Engineer: The target is a GreA/GreB family elongation factor from Luteolibacter, possibly just one domain of it.

Target sequence: MNTRPLLDQEAFLSLQDLLQNQDARPLPSGEQRQALARWVDEALVTFDAVELEDRVELHDRVTLVSPSDPADWFELEIVPPSEADIDRDLIPVTSAVSLAVLGRRVGERATWETQAGARVMTIASLVKKRQAVGSRG

Starting binder: RFRSAEEARRGMEEAFNGEERELLREFERRFRELPEARGLSEEEFEERIQQFGNIFNIEDLLELMRNFLQ

Structure prediction before any mutation:
Amino acid sequence: MNTRPLLDQEAFLSLQDLLQNQDARPLPSGEQRQALARWVDEALVTFDAVELEDRVELHDRVTLVSPSDPADWFELEIVPPSEADIDRDLIPVTSAVSLAVLGRRVGERATWETQAGARVMTIASLVKKRQAVGSRG
Amino acid sequence: RFRSAEEARRGMEEAFNGEERELLREFERRFRELPEARGLSEEEFEERIQQFGNIFNIEDLLELMRNFLQ
């Protein structure tokens, strides 16, 4: 249904390393490892930065909106597990919500399991980390 | 509509075992002390806690709570 996830080579290799690194802290759970492995098997790599402009990358700020209720929305930023911080909305890439959106295009729907049941959201917008301007330029 | 802050909390507590419920209680205590949480009304705080159960599965939520409390 959705297109395959797309990342640049460096980000993709970092996820493969995470999958194989038994010394990681925090260590991904068995379910997280299986989900990450499935994501890695599905994903494609690009060397063309233009193809990534509307794709969710690590450190982007992502807004998700319910397709049936526009008042039901939230933001998150996907980060490596070592950088995770729930009080700052920095969500580890190994979480189900992160794997549901990582590498996906703005406008696609993402589905993942939550404590309250399965959830469907649309990737409504991104603020790209690589396009952030530190000063007037 | 059944969803209220009390019902959402009860749902999480029913899914957790005894250790996990203690983890949730400690997480809430610590999270409430954060600067960004201090400005929230009681209802806003409960909605924030409910949002975690609406975003994360149980395993991811437990790991996030453990990481926060380290």

Where does the binder sit?

Analyst: It covers target loops bearing I86, D87, D89 and T114 to A116, strand residues F74, I91, P92, W112 and R119, and helical residues E31, Q32 and V97. The structures and all effects on binding are computed predictions, with nothing measured.

Engineer: What does G11L/F31H/L34K do, in the binder's first helix, second helix and the following loop?

Analyst: It is predicted to diminish binding. H31 hydrogen-bonds to target D87, where phenylalanine only packed, and K34 adds a salt bridge to it. But L11 loses the glycine's backbone hydrogen bond to target Q115, which may outweigh those gains.

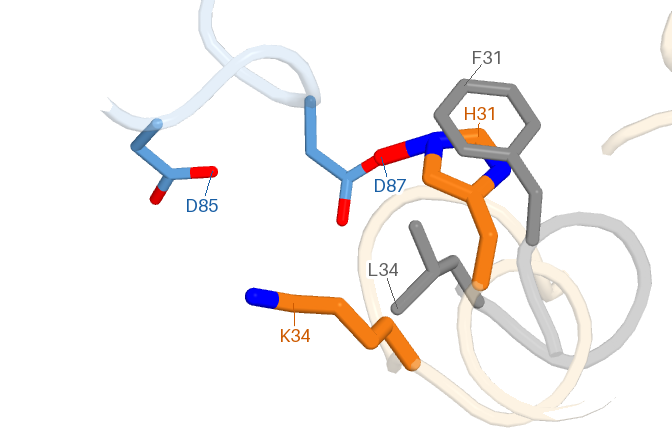
L34K and F31H beside target D85 and D87, with old side chains gray, new ones orange and target residues blue. Each close-up shows one of several predicted models, with close polar atoms joined by dashes; the text follows the consensus of the predictions, so the two can differ.

Engineer: And E59R/E63P, in the fifth helix?

Analyst: Predicted binding is weaker. R59 turns a like-charge pairing with target E31 into a salt bridge, but P63 gives up the hydrogen bond to target Q32, and binder G11 and M12 lose hold of Q115. Proline may also distort the helix.

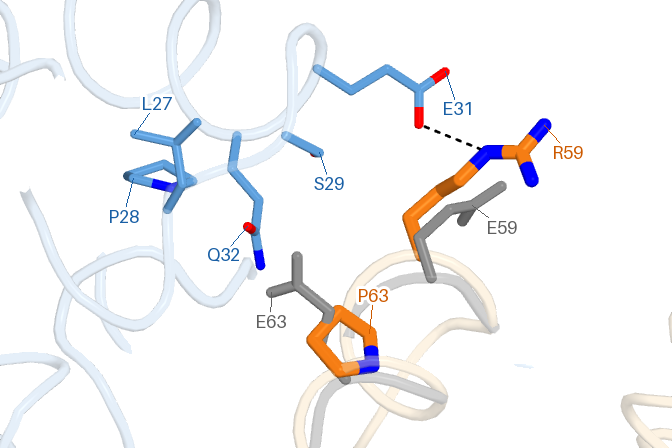
E59R and E63P with target S29, E31 and Q32.

Engineer: How does M12F fare, in the first helix?

Analyst: It is a better predicted binder and becomes the best design so far. Both side chains lie against target Q115, but a flat, rigid ring may cover the glutamine better than flexible methionine does.

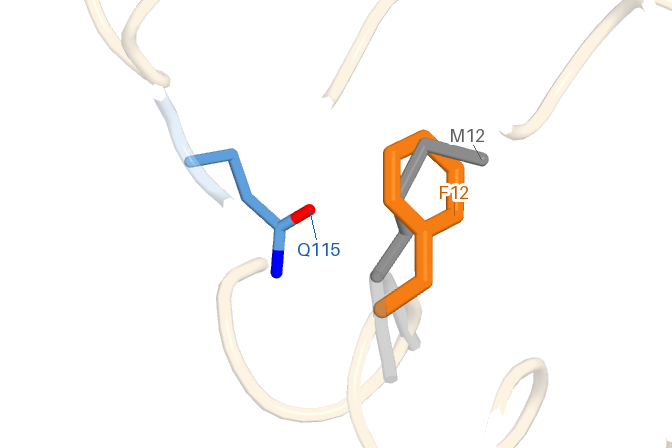
M12F beside target Q115.

Engineer: What about adding G11S/N54E/F56D?

Analyst: Predicted binding is far weaker, and the mutant has no reliable placement on the target. Previously, binder G11 grazed Q115, N54 in the fourth helix bonded to R119 through its backbone, and loop residue F56 rested on I91 and V97. Putting a charge on that hydrophobic patch is a plausible cause, though not an isolated one.

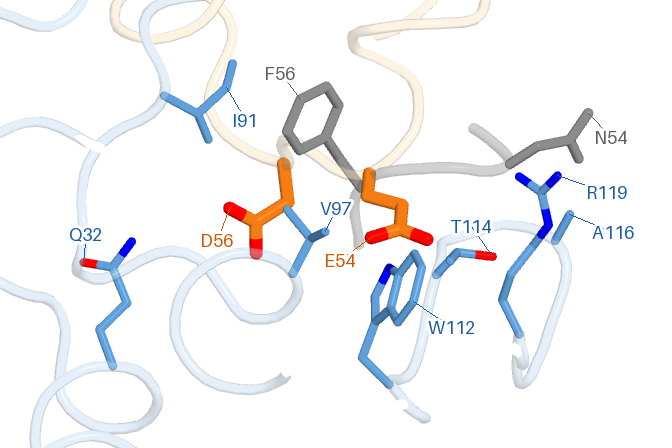
F56D and N54E laid onto the earlier design's pose, with target I91, V97 and R119.

Engineer: And R1P/F52M, at the N-terminus and in the fourth helix?

Analyst: The pair is predicted to boost binding and is carried forward. P1 brushes target D72 and A116, where arginine had no lasting contact, while M52 gives up packing on I86. Binder F56 now reaches I86, and F2 settles on Q115 and A116, so the gain may come through these other residues.

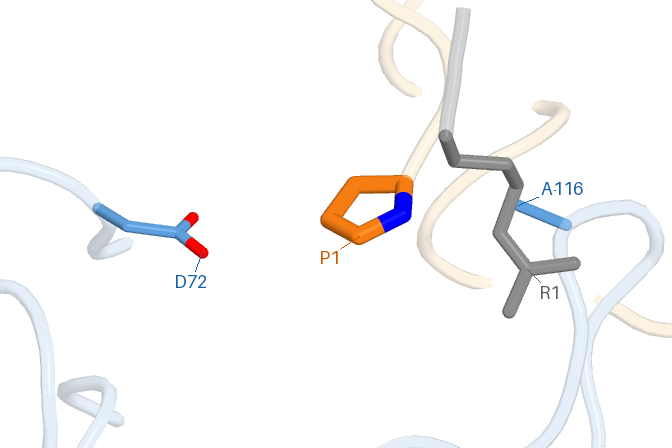
R1P near target D72 and A116, with the old binder laid onto the new pose.

Engineer: What happens with F2Y/N54L?

Analyst: It is expected to be a weaker binder. L54 keeps the backbone bond to target R119, but Y2 leaves Q115 and A116. The added hydroxyl may not suit that spot, although either replacement could be responsible.

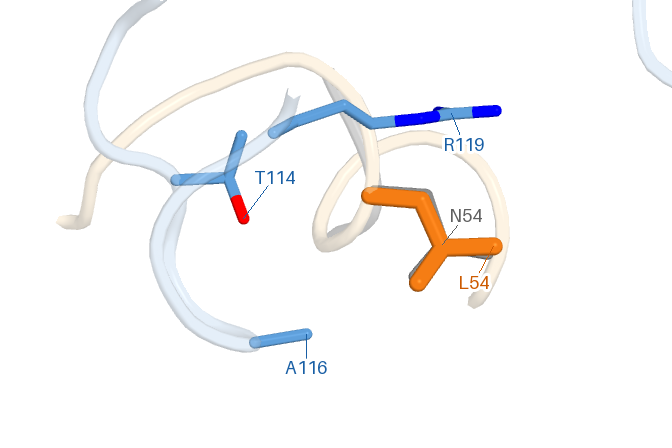
N54L with target T114, A116 and R119.

Engineer: How about D60L/E63L, in the fifth helix?

Analyst: This is a much poorer predicted binder. Both acids hydrogen-bonded to target Q32, and D60 also to the A96 backbone. Leucine side chains can do neither: L60 packs against P92 and S95, and L63 only skims L27 and Q32. Binder F56 also loses V97. This patch seems to need polar partners.

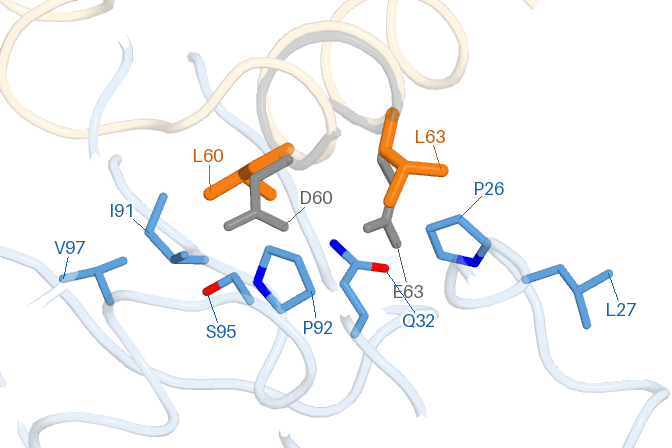
D60L and E63L with target L27, Q32, P92 and S95.

Engineer: And I58V/E63T/N67I, in the same helix?

Analyst: Predicted binding is stronger, making this the best design so far. V58 packs on target Q115, where I58 made a backbone bond, and T63 preserves the hydrogen bond to Q32 without a charge. I67 rests on P26 and A84, whereas asparagine hardly reached A84. That nonpolar fit may help, but the credit belongs to the set.

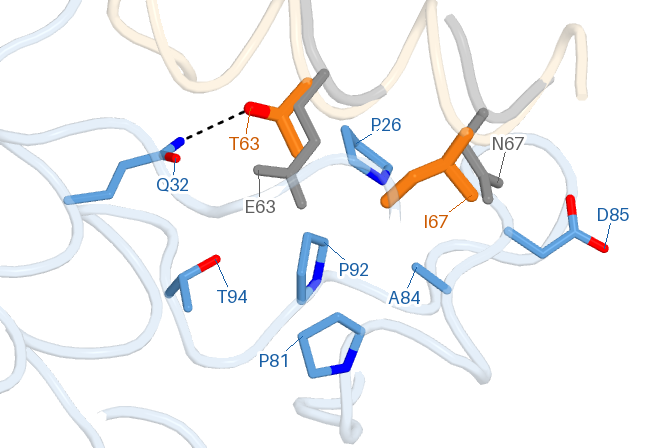
N67I and E63T with target P26, Q32 and A84.

Engineer: What does F31Y/E47R/N57T do?

Analyst: It is predicted to be neutral, so it is not kept. Y31 lies against target D87 as phenylalanine did, and position 47, in the fourth helix, stays off the target. In the loop, T57 swaps packing on T114 for glancing contacts around it. Binder M52 picks up I86 as R48 and F56 release it, perhaps evening things out.

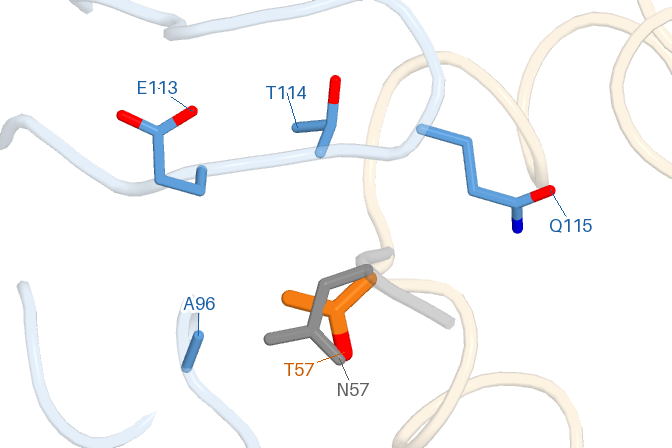
N57T with target A96, E113, T114 and Q115.

Engineer: And E47R/G53I/N57T?

Analyst: That mutant is a poorer predicted binder. R47 again touches nothing steadily, and T57 loses its packing on target T114. Glycine 53, in the fourth helix, paired backbone to backbone with target Q115 and A116. I53 does not, and binder F56 loses its backbone bond to Q115 too. New contacts from binder Q51 to W73 and F74 apparently fail to compensate.

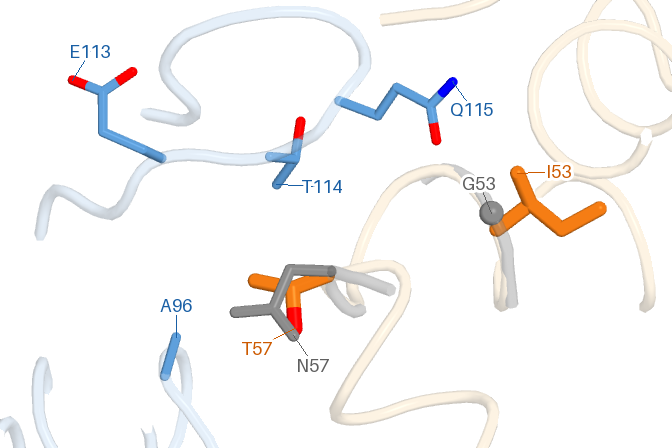
N57T and G53I with target A96, E113, T114 and Q115.

Engineer: How does F12M/L64A fare, in the first and fifth helices?

Analyst: Predicted binding is about the same, and the best design so far stays. M12 scarcely meets target Q115, and the smaller A64 keeps I86 but loses P92. Binder R48 moves its salt bridge from D89 to D87, and M52 gains I86. The contacts don't explain why giving up F12 is tolerated here.

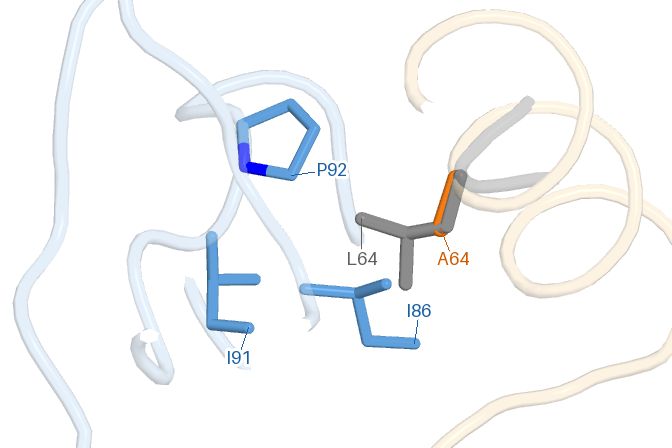
L64A with target I86, I91 and P92.

Engineer: What about F16L/F31Y/M52F?

Analyst: It is predicted to be deleterious. Loop position 16 has no stable target contact either way, and Y31 now only grazes D87. F52 regains target I86, but binder F2 leaves Q115 and A116, and R48 loses its bond to the I86 backbone. F2 engaged when M52 arrived, so the two may be linked.

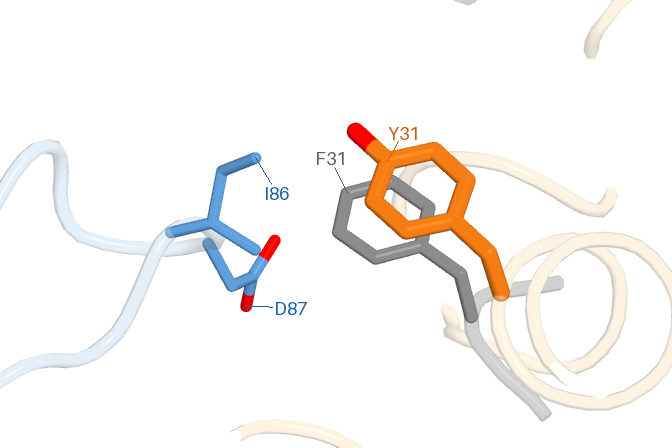
F31Y with target I86 and D87.

Engineer: And G53I alone?

Analyst: It is predicted to diminish binding. The backbone bonds from position 53 to target Q115 and A116 disappear, although binder M52 gains I86. Having no side chain probably lets glycine approach this loop more closely than branched isoleucine can.

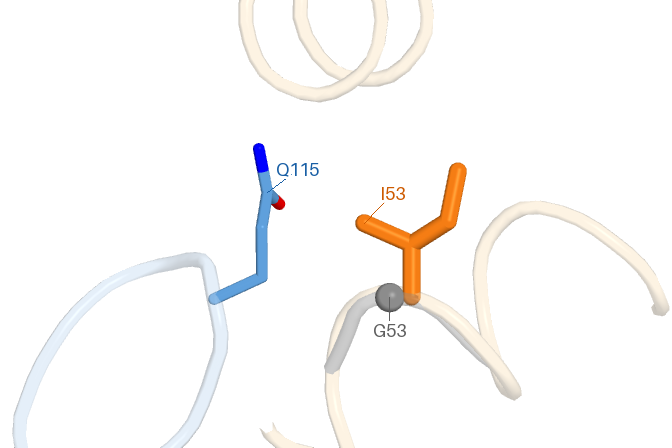
G53I beside target Q115.

Engineer: What does I55M do, in the fourth helix?

Analyst: Predicted binding is essentially unchanged, and I55 stays. Methionine keeps the packing on target F74 and the backbone bond to W112, though it loses V97. The site seems to accept either hydrophobic shape.

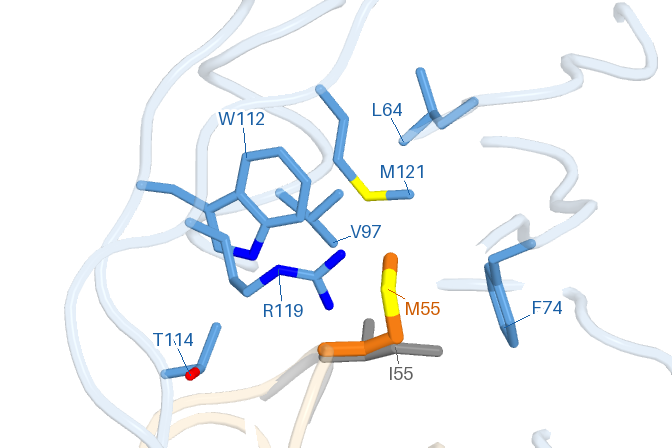
I55M with target F74, V97 and W112.

Engineer: How about G53I/N57T?

Analyst: It is expected to be a far weaker binder. Binder positions 53 and 56 lose their backbone bonds to the target's Q115 loop, and T57 only brushes T114 and its surroundings. The contacts leave it unclear why the drop is larger than with E47R also present.

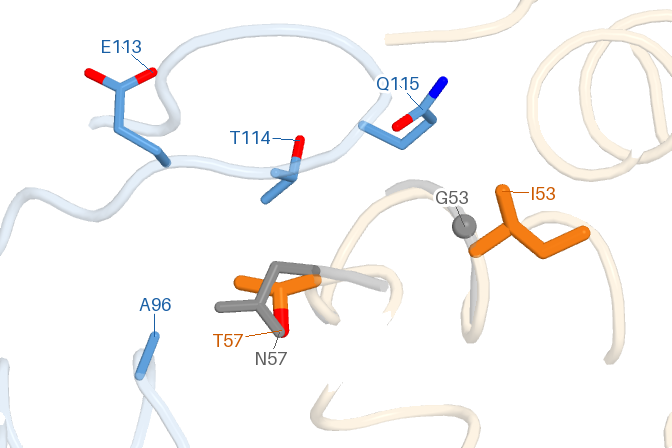
N57T and G53I with target A96, E113, T114 and Q115.

Engineer: And Q50R, in the fourth helix?

Analyst: It is predicted to be neutral and is not adopted. Neither side chain holds a target contact, so the added charge presumably has no partner.

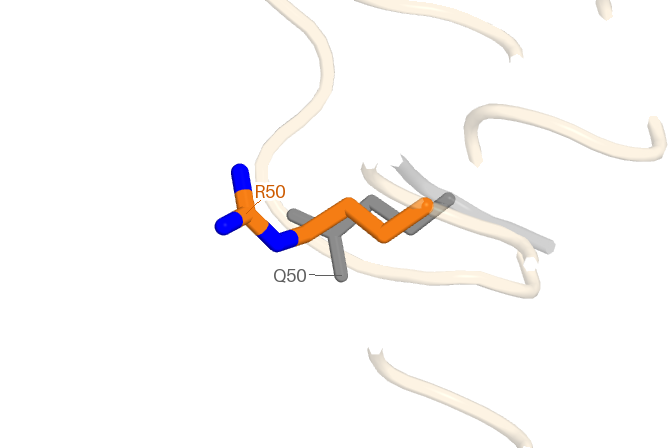
Q50R, with no target residue close enough to be drawn.

Engineer: What happens with L24F/G53I?

Analyst: Predicted binding is weaker. Position 24, in the second helix, stays clear of the target with either residue. I53 again forfeits the bonds to target Q115 and A116, and binder F56 loses its bond to Q115, so the outcome resembles that of G53I alone.

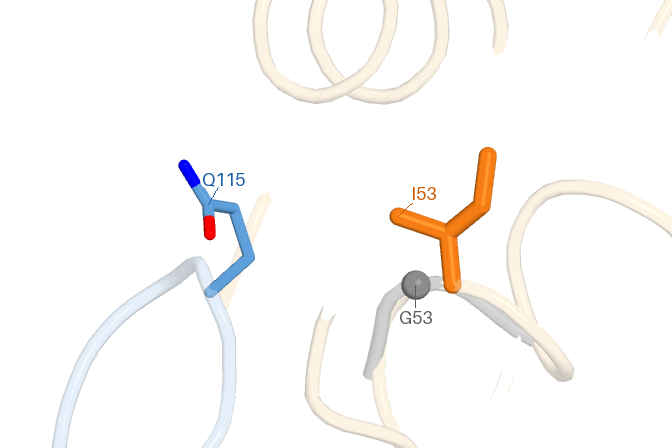
G53I next to target Q115.

Engineer: And F12L/N54P/E59D?

Analyst: The combination is predicted to be strongly deleterious. D59 trades its closeness to target E31 for a hydrogen bond to S29 and packing on Q32, and P54 retains the backbone bond to R119. However, L12 leaves Q115, binder F2 loses A116, and R48 loses I86 and D89. Proline may strain the fourth helix, but no single replacement can be blamed.

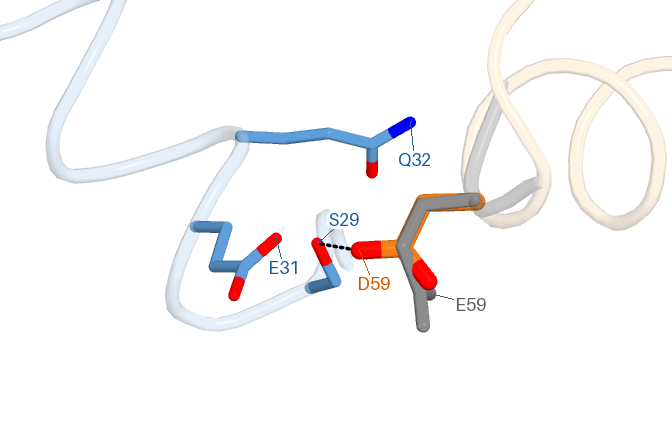
E59D with target S29, E31 and Q32.

Engineer: Which design comes out best overall?

Analyst: The one carrying R1P/M12F/F52M/I58V/E63T/N67I. It is a far better predicted binder than the start, and its modelled interface is confident.

Final binder: PFRSAEEARRGFEEAFNGEERELLREFERRFRELPEARGLSEEEFEERIQQMGNIFNVEDLLTLMRIFLQ

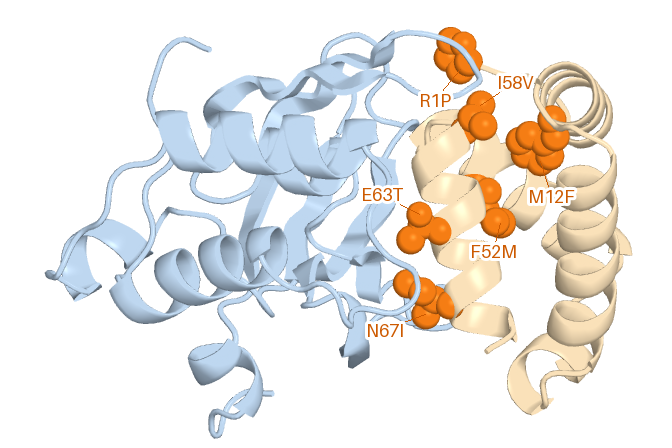
The final complex, with the target pale blue, the binder pale orange and side chains that differ from the start as orange spheres.

Engineer: So what does this target want from a binder?

Analyst: The predictions favor a close backbone fit along binder positions 53 to 56, with glycine at 53 against target Q115 and A116. They favor hydrophobic side chains beside it: isoleucine or methionine at 55 on F74, and phenylalanine at 56 on I86, I91 and V97. Binder F2, F12 and V58 cover Q115, while F27, L64 and F68 surround I86, and I67 meets P26 and A84. Polar partners belong at 60 and 63, facing Q32, and binder R48 pairs with D89.

They disfavor isoleucine at 53 most clearly. Judging from combined replacements, they also disfavor a charge at 56, leucines at 60 and 63, and prolines at 54 or 63. New salt bridges to target D87 or E31 bring no predicted gain in mutants that also give up existing hydrogen bonds.